# Editing a minibinder against a YlxP-like protein

The target was a YlxP-like protein from Clostridiaceae: MIHEGVAVLTFRVAYVHSLKEKRSIVSSMKSKVRSKYNVSVIEADHQDVHQSIVLALSVISTSKDMVESTLQNITEFLLQQFDVELMGEEYYRENY

The starting minibinder was: QVPISDADWDEARDLHEAIRARDEARFPELLRAVENPSPAVSAALHTYFLEHFAETRLGYRPEQ

All structures and binding changes here came from a model's predictions for each variant, and none was measured.

## Around the target's chain ends and Ile60

The first mutant changed binder Arg22 to Trp and Phe27 to Ile. From a loop, Arg22 had made a salt bridge to target Glu94, hydrogen-bonded to the Asn95 backbone and leaned on Tyr96. Phe27, in helix 2, had covered target Met1, Ile2 and Tyr96. Predicted affinity fell sharply, and the binder could not be placed reliably. Tryptophan cannot form the salt bridge, though either edit may have been responsible.

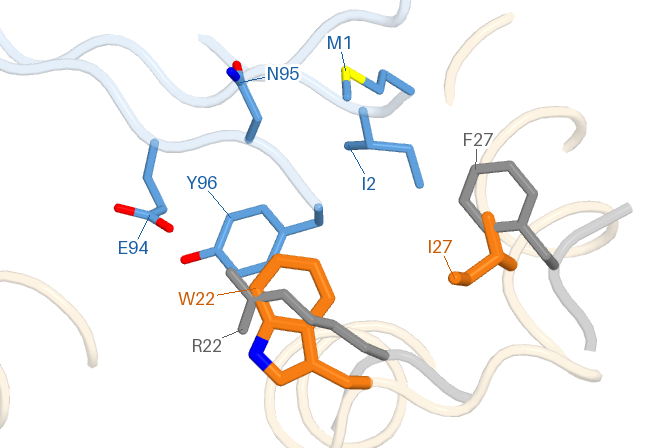
Arg22 to Trp and Phe27 to Ile, overlaid on the earlier pose near target Met1, Ile2, Glu94 and Tyr96, with old side chains gray, new ones orange and target residues blue. In every panel, a dashed line is a polar contact in that particular model; the text follows the consensus of the predictions, so the two can differ.

With the starting design still the template, the next edits were Phe27 to Leu, Val34 to Ala and His46 to Phe. Val34, in helix 2, had touched target Ile2 and Ile60 through Thr62. His46, in helix 3, had hydrogen-bonded to the target's Asn38 backbone. This mutant ranked lower. Leu27 lost steady contact, Ala34 reached only target Ile2, and Phe46 still packed but lacked the side-chain hydrogen bond. Each loss could have contributed.

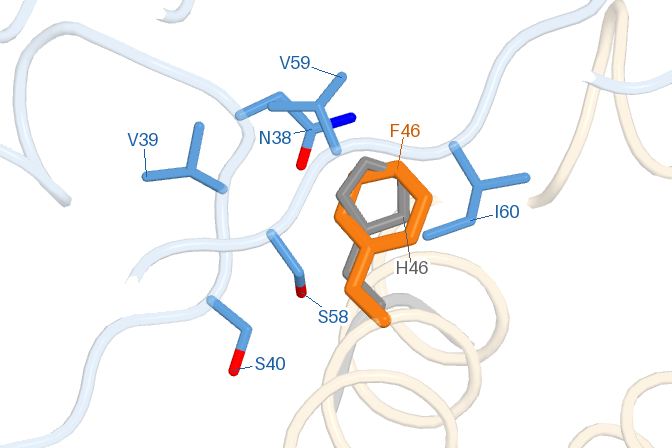
His46 to Phe, beside target Asn38, Val39, Val59 and Ile60.

Leu30 to Arg and Phe49 to Tyr then accompanied Val34 to Ala. Leu30 had grazed target Ile2, while Phe49, in helix 3, had rested against target Glu4, Ile60 and Tyr96. The predicted effect was strongly negative, with no dependable binding geometry. Adding a charge and a hydroxyl near a largely nonpolar patch may have been costly.

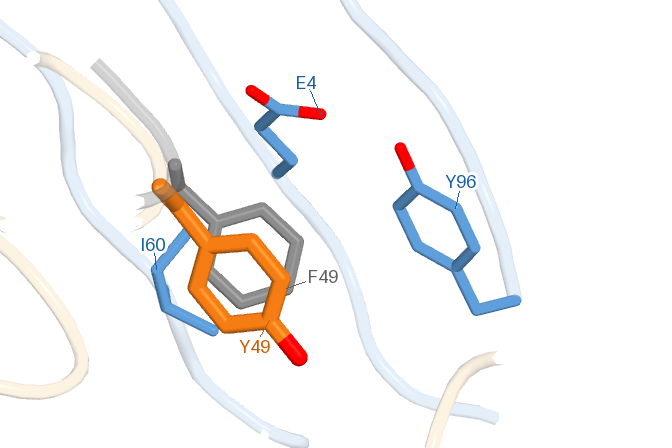
Phe49 to Tyr, overlaid on the earlier pose near target Glu4, Ile60 and Tyr96.

Another mutant combined Phe49 to Tyr with Phe27 to Gln and Arg57 to Ser, replacing both phenylalanines near target Tyr96 and an arginine that had brushed target Tyr92. It ranked far below the template. Its placement was too uncertain for contacts to explain why; Tyr49 was a suspect again, but had not been tested alone.

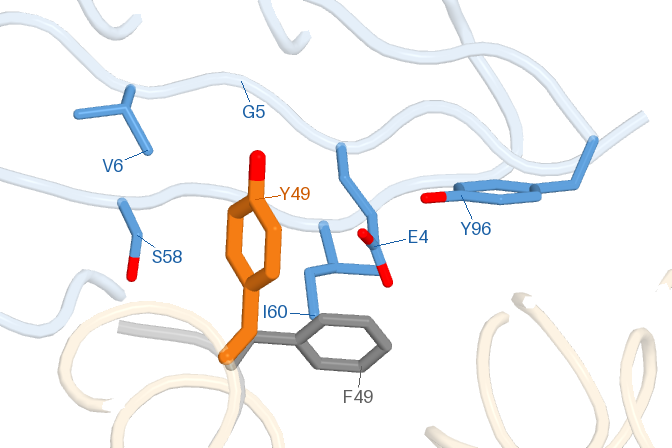
Phe49 to Tyr, with target Glu4, Val6, Ser58, Ile60 and Tyr96.

Next came Leu31 to Val and His46 to Asn. Leu31 had touched target Ile2 from helix 2, and His46 had lain against target Asn38, Val59 and Ile60. Predicted affinity rose, and this mutant became the template. Val31 kept the Ile2 contact, while Asn46 hydrogen-bonded to the target backbone at both Asn38 and Ile60. An amide can donate and accept hydrogen bonds at once, which probably suited these backbone groups, although Val31 may also have helped.

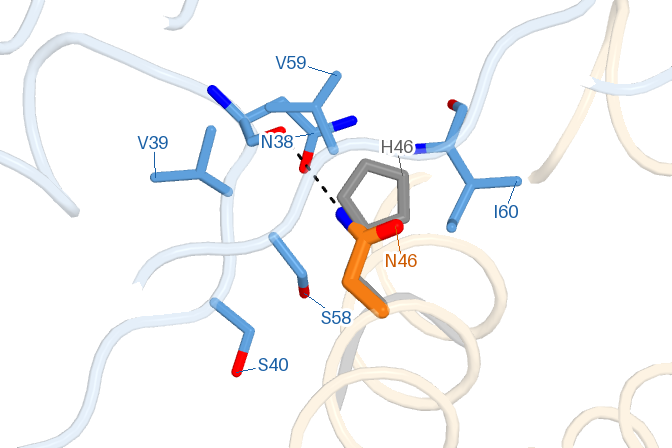
His46 to Asn, among target Asn38, Ser58 and Ile60.

## Binder position 27 and the flank of helix 3

Phe27 to Ile, at the contact with the target's chain ends, was now joined by Ala43 to Gln and Glu51 to Leu, at helix 3 positions with no steady partner. The mutant ranked much lower. Ile27 made no lasting contact, and Gln43 and Leu51 only skimmed the target. In helix 1, binder Ile19 lost target Ile2 and Tyr96, and binder Arg20 lost its hydrogen bond to Tyr96, suggesting that this side of the interface had loosened.

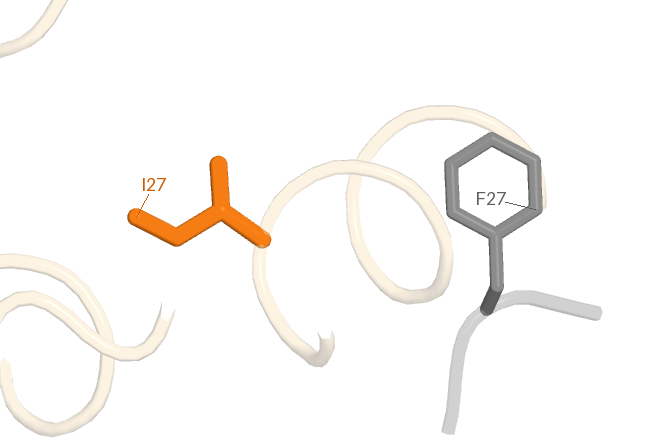
Phe27 to Ile, with the old binder overlaid on the new pose and no target residue near enough to draw.

Phe27 to Ile and Ala43 to Gln were also tried with Tyr60 to Phe, in a loop that had lain against target Ile42 and Ala44. Predicted affinity dropped steeply, and no trustworthy pose emerged. Every mutant carrying Ile27 had fared badly, perhaps because a β-branched side chain fitted poorly at that point in helix 2.

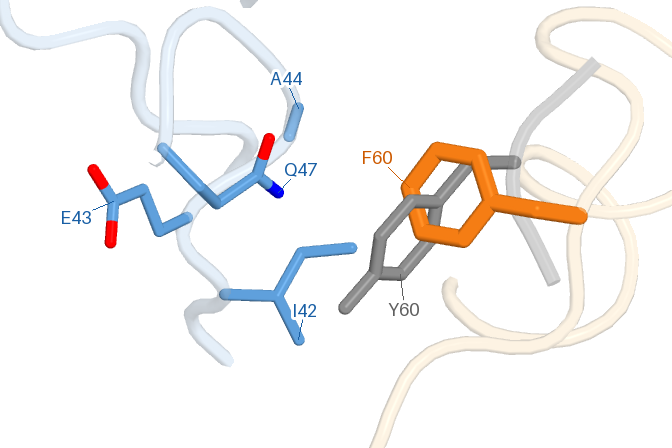
Tyr60 to Phe, near target Ile42 and Ala44.

The following mutant carried Phe27 to Glu, Pro39 to Leu and Glu51 to Leu. Of the old residues, only Phe27 had steadily touched the target. The predicted effect was positive, and all three edits entered the template. Glu27 merely grazed target Met1, Leu51 brushed target Ile42, and Leu39 had no regular partner, so the contacts did not explain the gain. Evidently the ring at position 27 was dispensable in this combination.

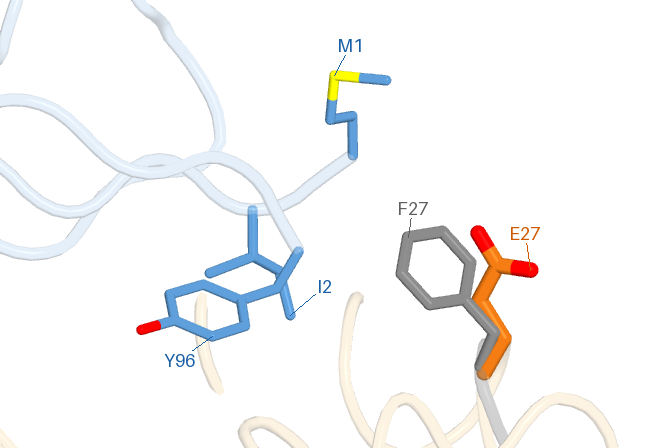
Phe27 to Glu, beside target Met1, Ile2 and Tyr96.

On that template, Asp10 to Arg and Ala43 to Gln altered two positions without stable contacts, while Tyr60 to Phe revisited the loop against target Ile42 and Ala44. The ranking was essentially unchanged, and the template stayed. Phe60 kept both contacts, suggesting that the hydroxyl mattered little. Arg10 found no partner, and Gln43 only just reached target Asn38.

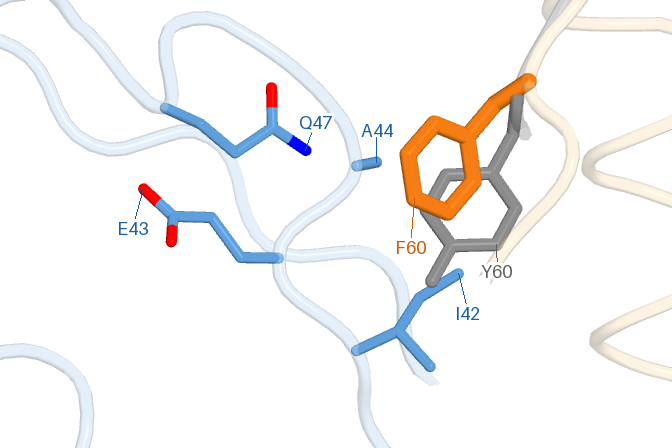
Tyr60 to Phe, with target Ile42, Glu43, Ala44 and Gln47.

Ala43 to Gln next appeared with Phe53 to Tyr and Arg57 to Trp, all in helix 3. Phe53 had sat against target Val6 and Tyr92, with Arg57 at the fringe of the latter. This mutant ranked higher and became the template. Gln43 now hydrogen-bonded to target Asn38, Tyr53 preserved the ring's packing, and Trp57 had no persistent contact. The pairing of two amides was a plausible contributor, but the edits were not separated.

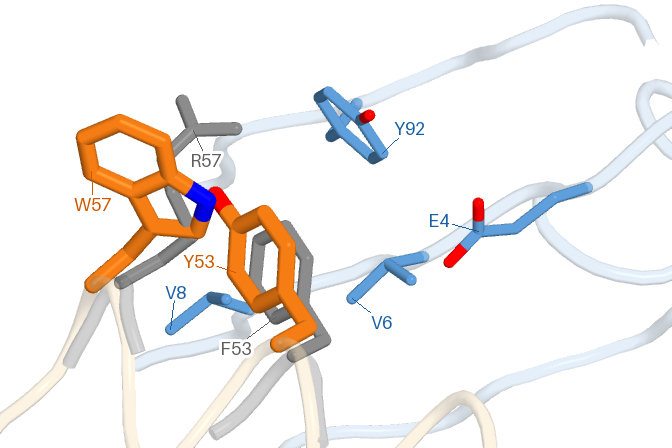
Phe53 to Tyr and Arg57 to Trp, near target Val6, Val8 and Tyr92.

## The central strands and the rim

Gln1 to Met, Asn46 to Ser and Glu63 to Arg followed. Gln1 had touched target Arg34, Asn46 had bridged the target backbone at Asn38 and Ile60, and Glu63 had lacked a partner. Predicted affinity fell a long way. Neither Met1 nor Arg63 of the binder engaged the target, and Ser46 bonded to target Ser40 and Ser58 instead. Serine was probably too short to span the original bridge.

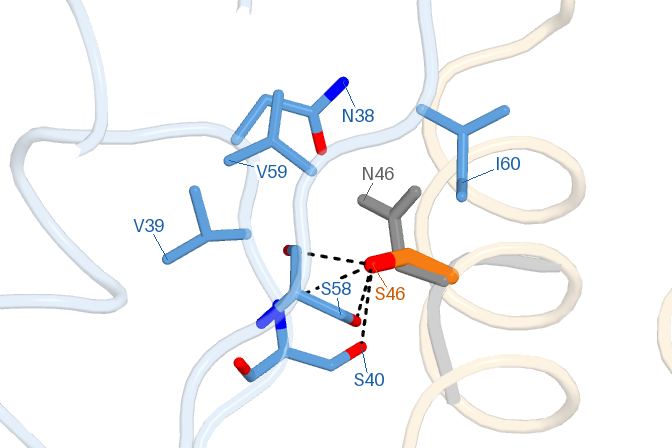
Asn46 to Ser, among target Asn38, Ser40, Ser58 and Ile60.

Glu35 to Arg and Leu58 to Ala changed residues that had met target Thr62 and Val8, respectively. The predicted effect was negative. Arg35 only brushed Thr62, and Ala58 lost Val8, although binder Trp57 picked up target Ala44. A methyl group probably could not replace leucine's nonpolar contact with the strand.

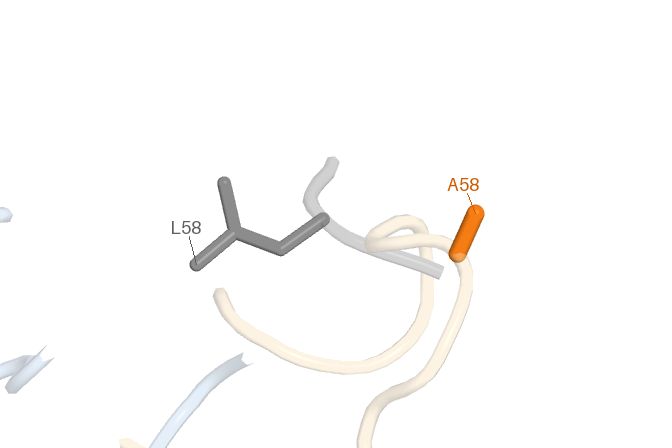
Leu58 to Ala, with the old binder overlaid on the new pose and no target residue within drawing distance.

## Target Glu94, Tyr96 and the adjoining sheet

Arg22 to Glu reversed the charge facing target Glu94, and its companion, Leu45 to Lys, replaced a helix 3 residue that had lightly touched target Ile60. The mutant ranked far lower and could not be positioned with confidence. Repulsion between the glutamates was a likely cause, though lysine may also have disturbed nonpolar packing.

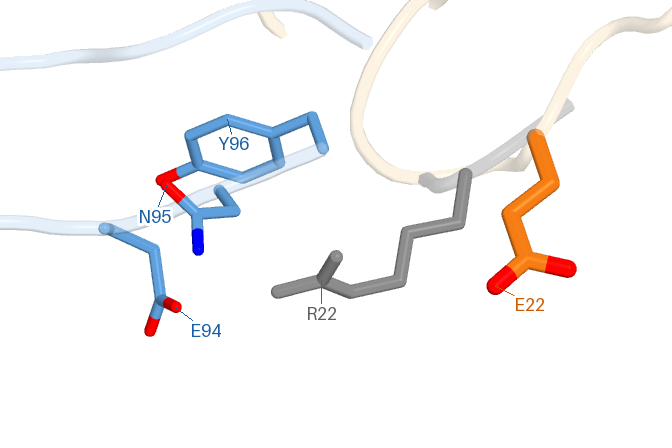
Arg22 to Glu, overlaid on the earlier pose beside target Glu94, Asn95 and Tyr96.

Arg20 to Met, Glu35 to Val and Leu45 to Ala were made together. Arg20 had hydrogen-bonded to target Tyr96, while the other two had bordered target Thr62 and Ile60. A large fall in predicted affinity resulted. Met20 still touched Tyr96 without the bond, Val35 made only glancing contacts, and Ala45 had no steady one. The binder shifted and its Arg22 lost the salt bridge, so the damage seemed to spread beyond the edited sites.

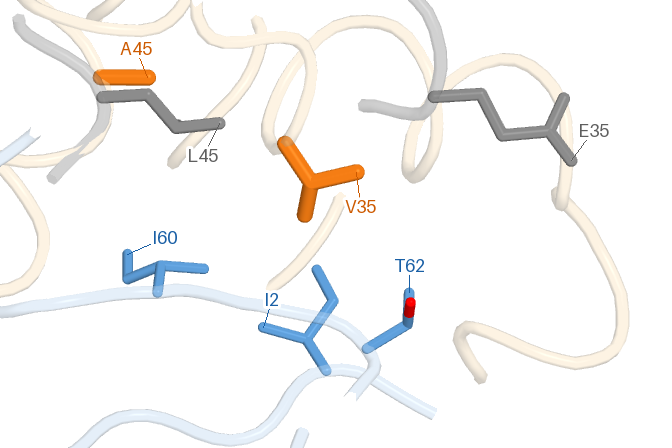
Glu35 to Val and Leu45 to Ala, with the old binder overlaid on the new pose near target Ile2, Ile60 and Thr62.

Ile19 to Val shortened a side chain that had spanned target Ile2 and Tyr96, while Leu45 to Phe enlarged the one near target Ile60. The predicted effect was heavily negative. Val19 kept only Tyr96, Phe45 did not engage the target, and binder Arg22 again lost its salt bridge. The changes in size may have altered how the binder's helices sat together.

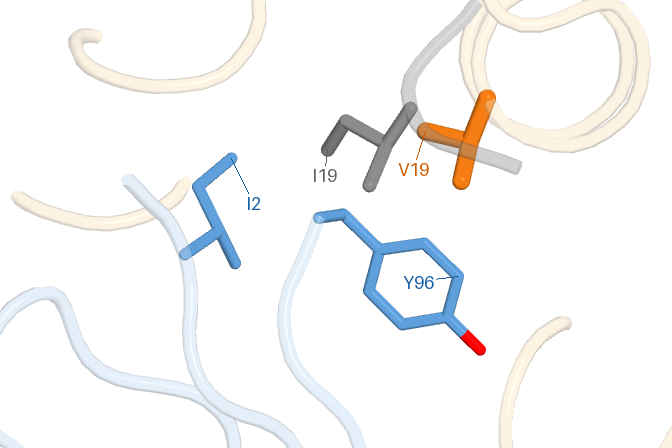
Ile19 to Val, beside target Ile2 and Tyr96.

Phe49 to Leu and Leu50 to Phe swapped neighbours in helix 3. Phe49 had contacted target Glu4, Ile60 and Tyr96, and Leu50 had nestled on target Ser40 through Ile42 and Ala56 through Ser58. This mutant ranked far below the template. Leu49 retained only Tyr96, whereas Phe50 kept its site and added target Val6. Binder Ile19, Arg20 and Arg22 each lost an interaction, suggesting that moving the bulk upset the wider fit.

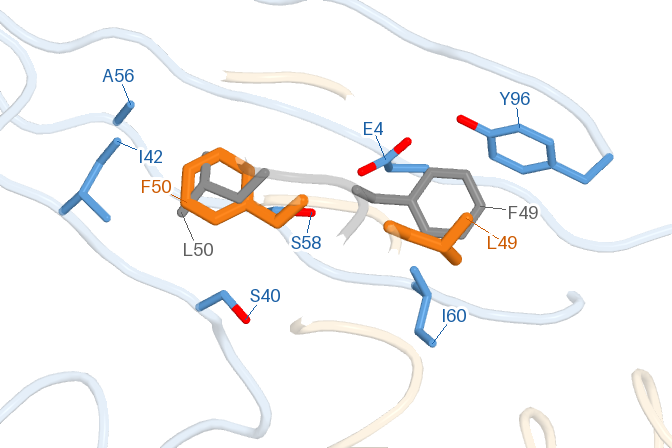
Phe49 to Leu and Leu50 to Phe, against target Glu4, Ile42, Ser58, Ile60 and Tyr96.

## The whole interface

The best design carried Phe27 to Glu, Leu31 to Val, Pro39 to Leu, Ala43 to Gln, His46 to Asn, Glu51 to Leu, Phe53 to Tyr and Arg57 to Trp. It ranked far above the start, with a confidently predicted interface.

Its sequence was: QVPISDADWDEARDLHEAIRARDEAREPELVRAVENPSLAVSQALNTYFLLHYAETWLGYRPEQ

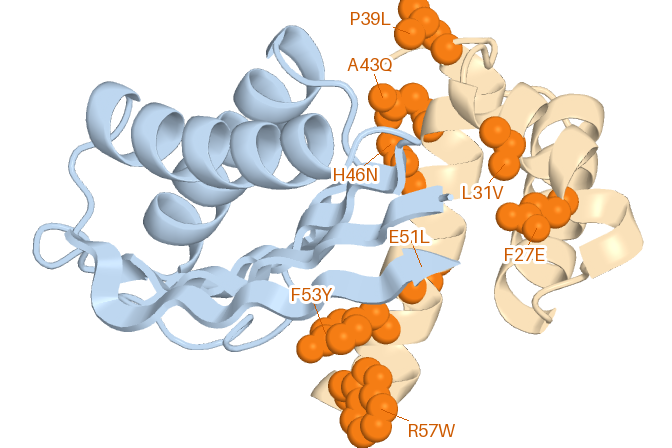
The final complex, with the target pale blue, the binder pale orange and side chains that differ from the start as orange spheres.

Since edits always came in groups, preferences at single positions remained inferences. The predictions favored a helix 3 laid across the target's strands, with Asn46 bridging the target backbone at Asn38 and Ile60, and polar Ser42 and Gln43 bonding to target Asn38. Binder Phe49, Leu50 and Leu58 supplied nonpolar packing, along with an aromatic ring at each of positions 53 and 60. At the target's chain ends, they favored aliphatic binder residues 19, 31 and 34 around target Ile2, and arginines at 20 and 22 facing target Tyr96 and Glu94.

They argued against losing either arginine, shrinking binder positions 19, 34 or 58, and replacing Leu45 despite its slight contact. Also disfavored were mutants with isoleucine at 27, serine or phenylalanine at 46, tyrosine at 49, or residues 49 and 50 exchanged.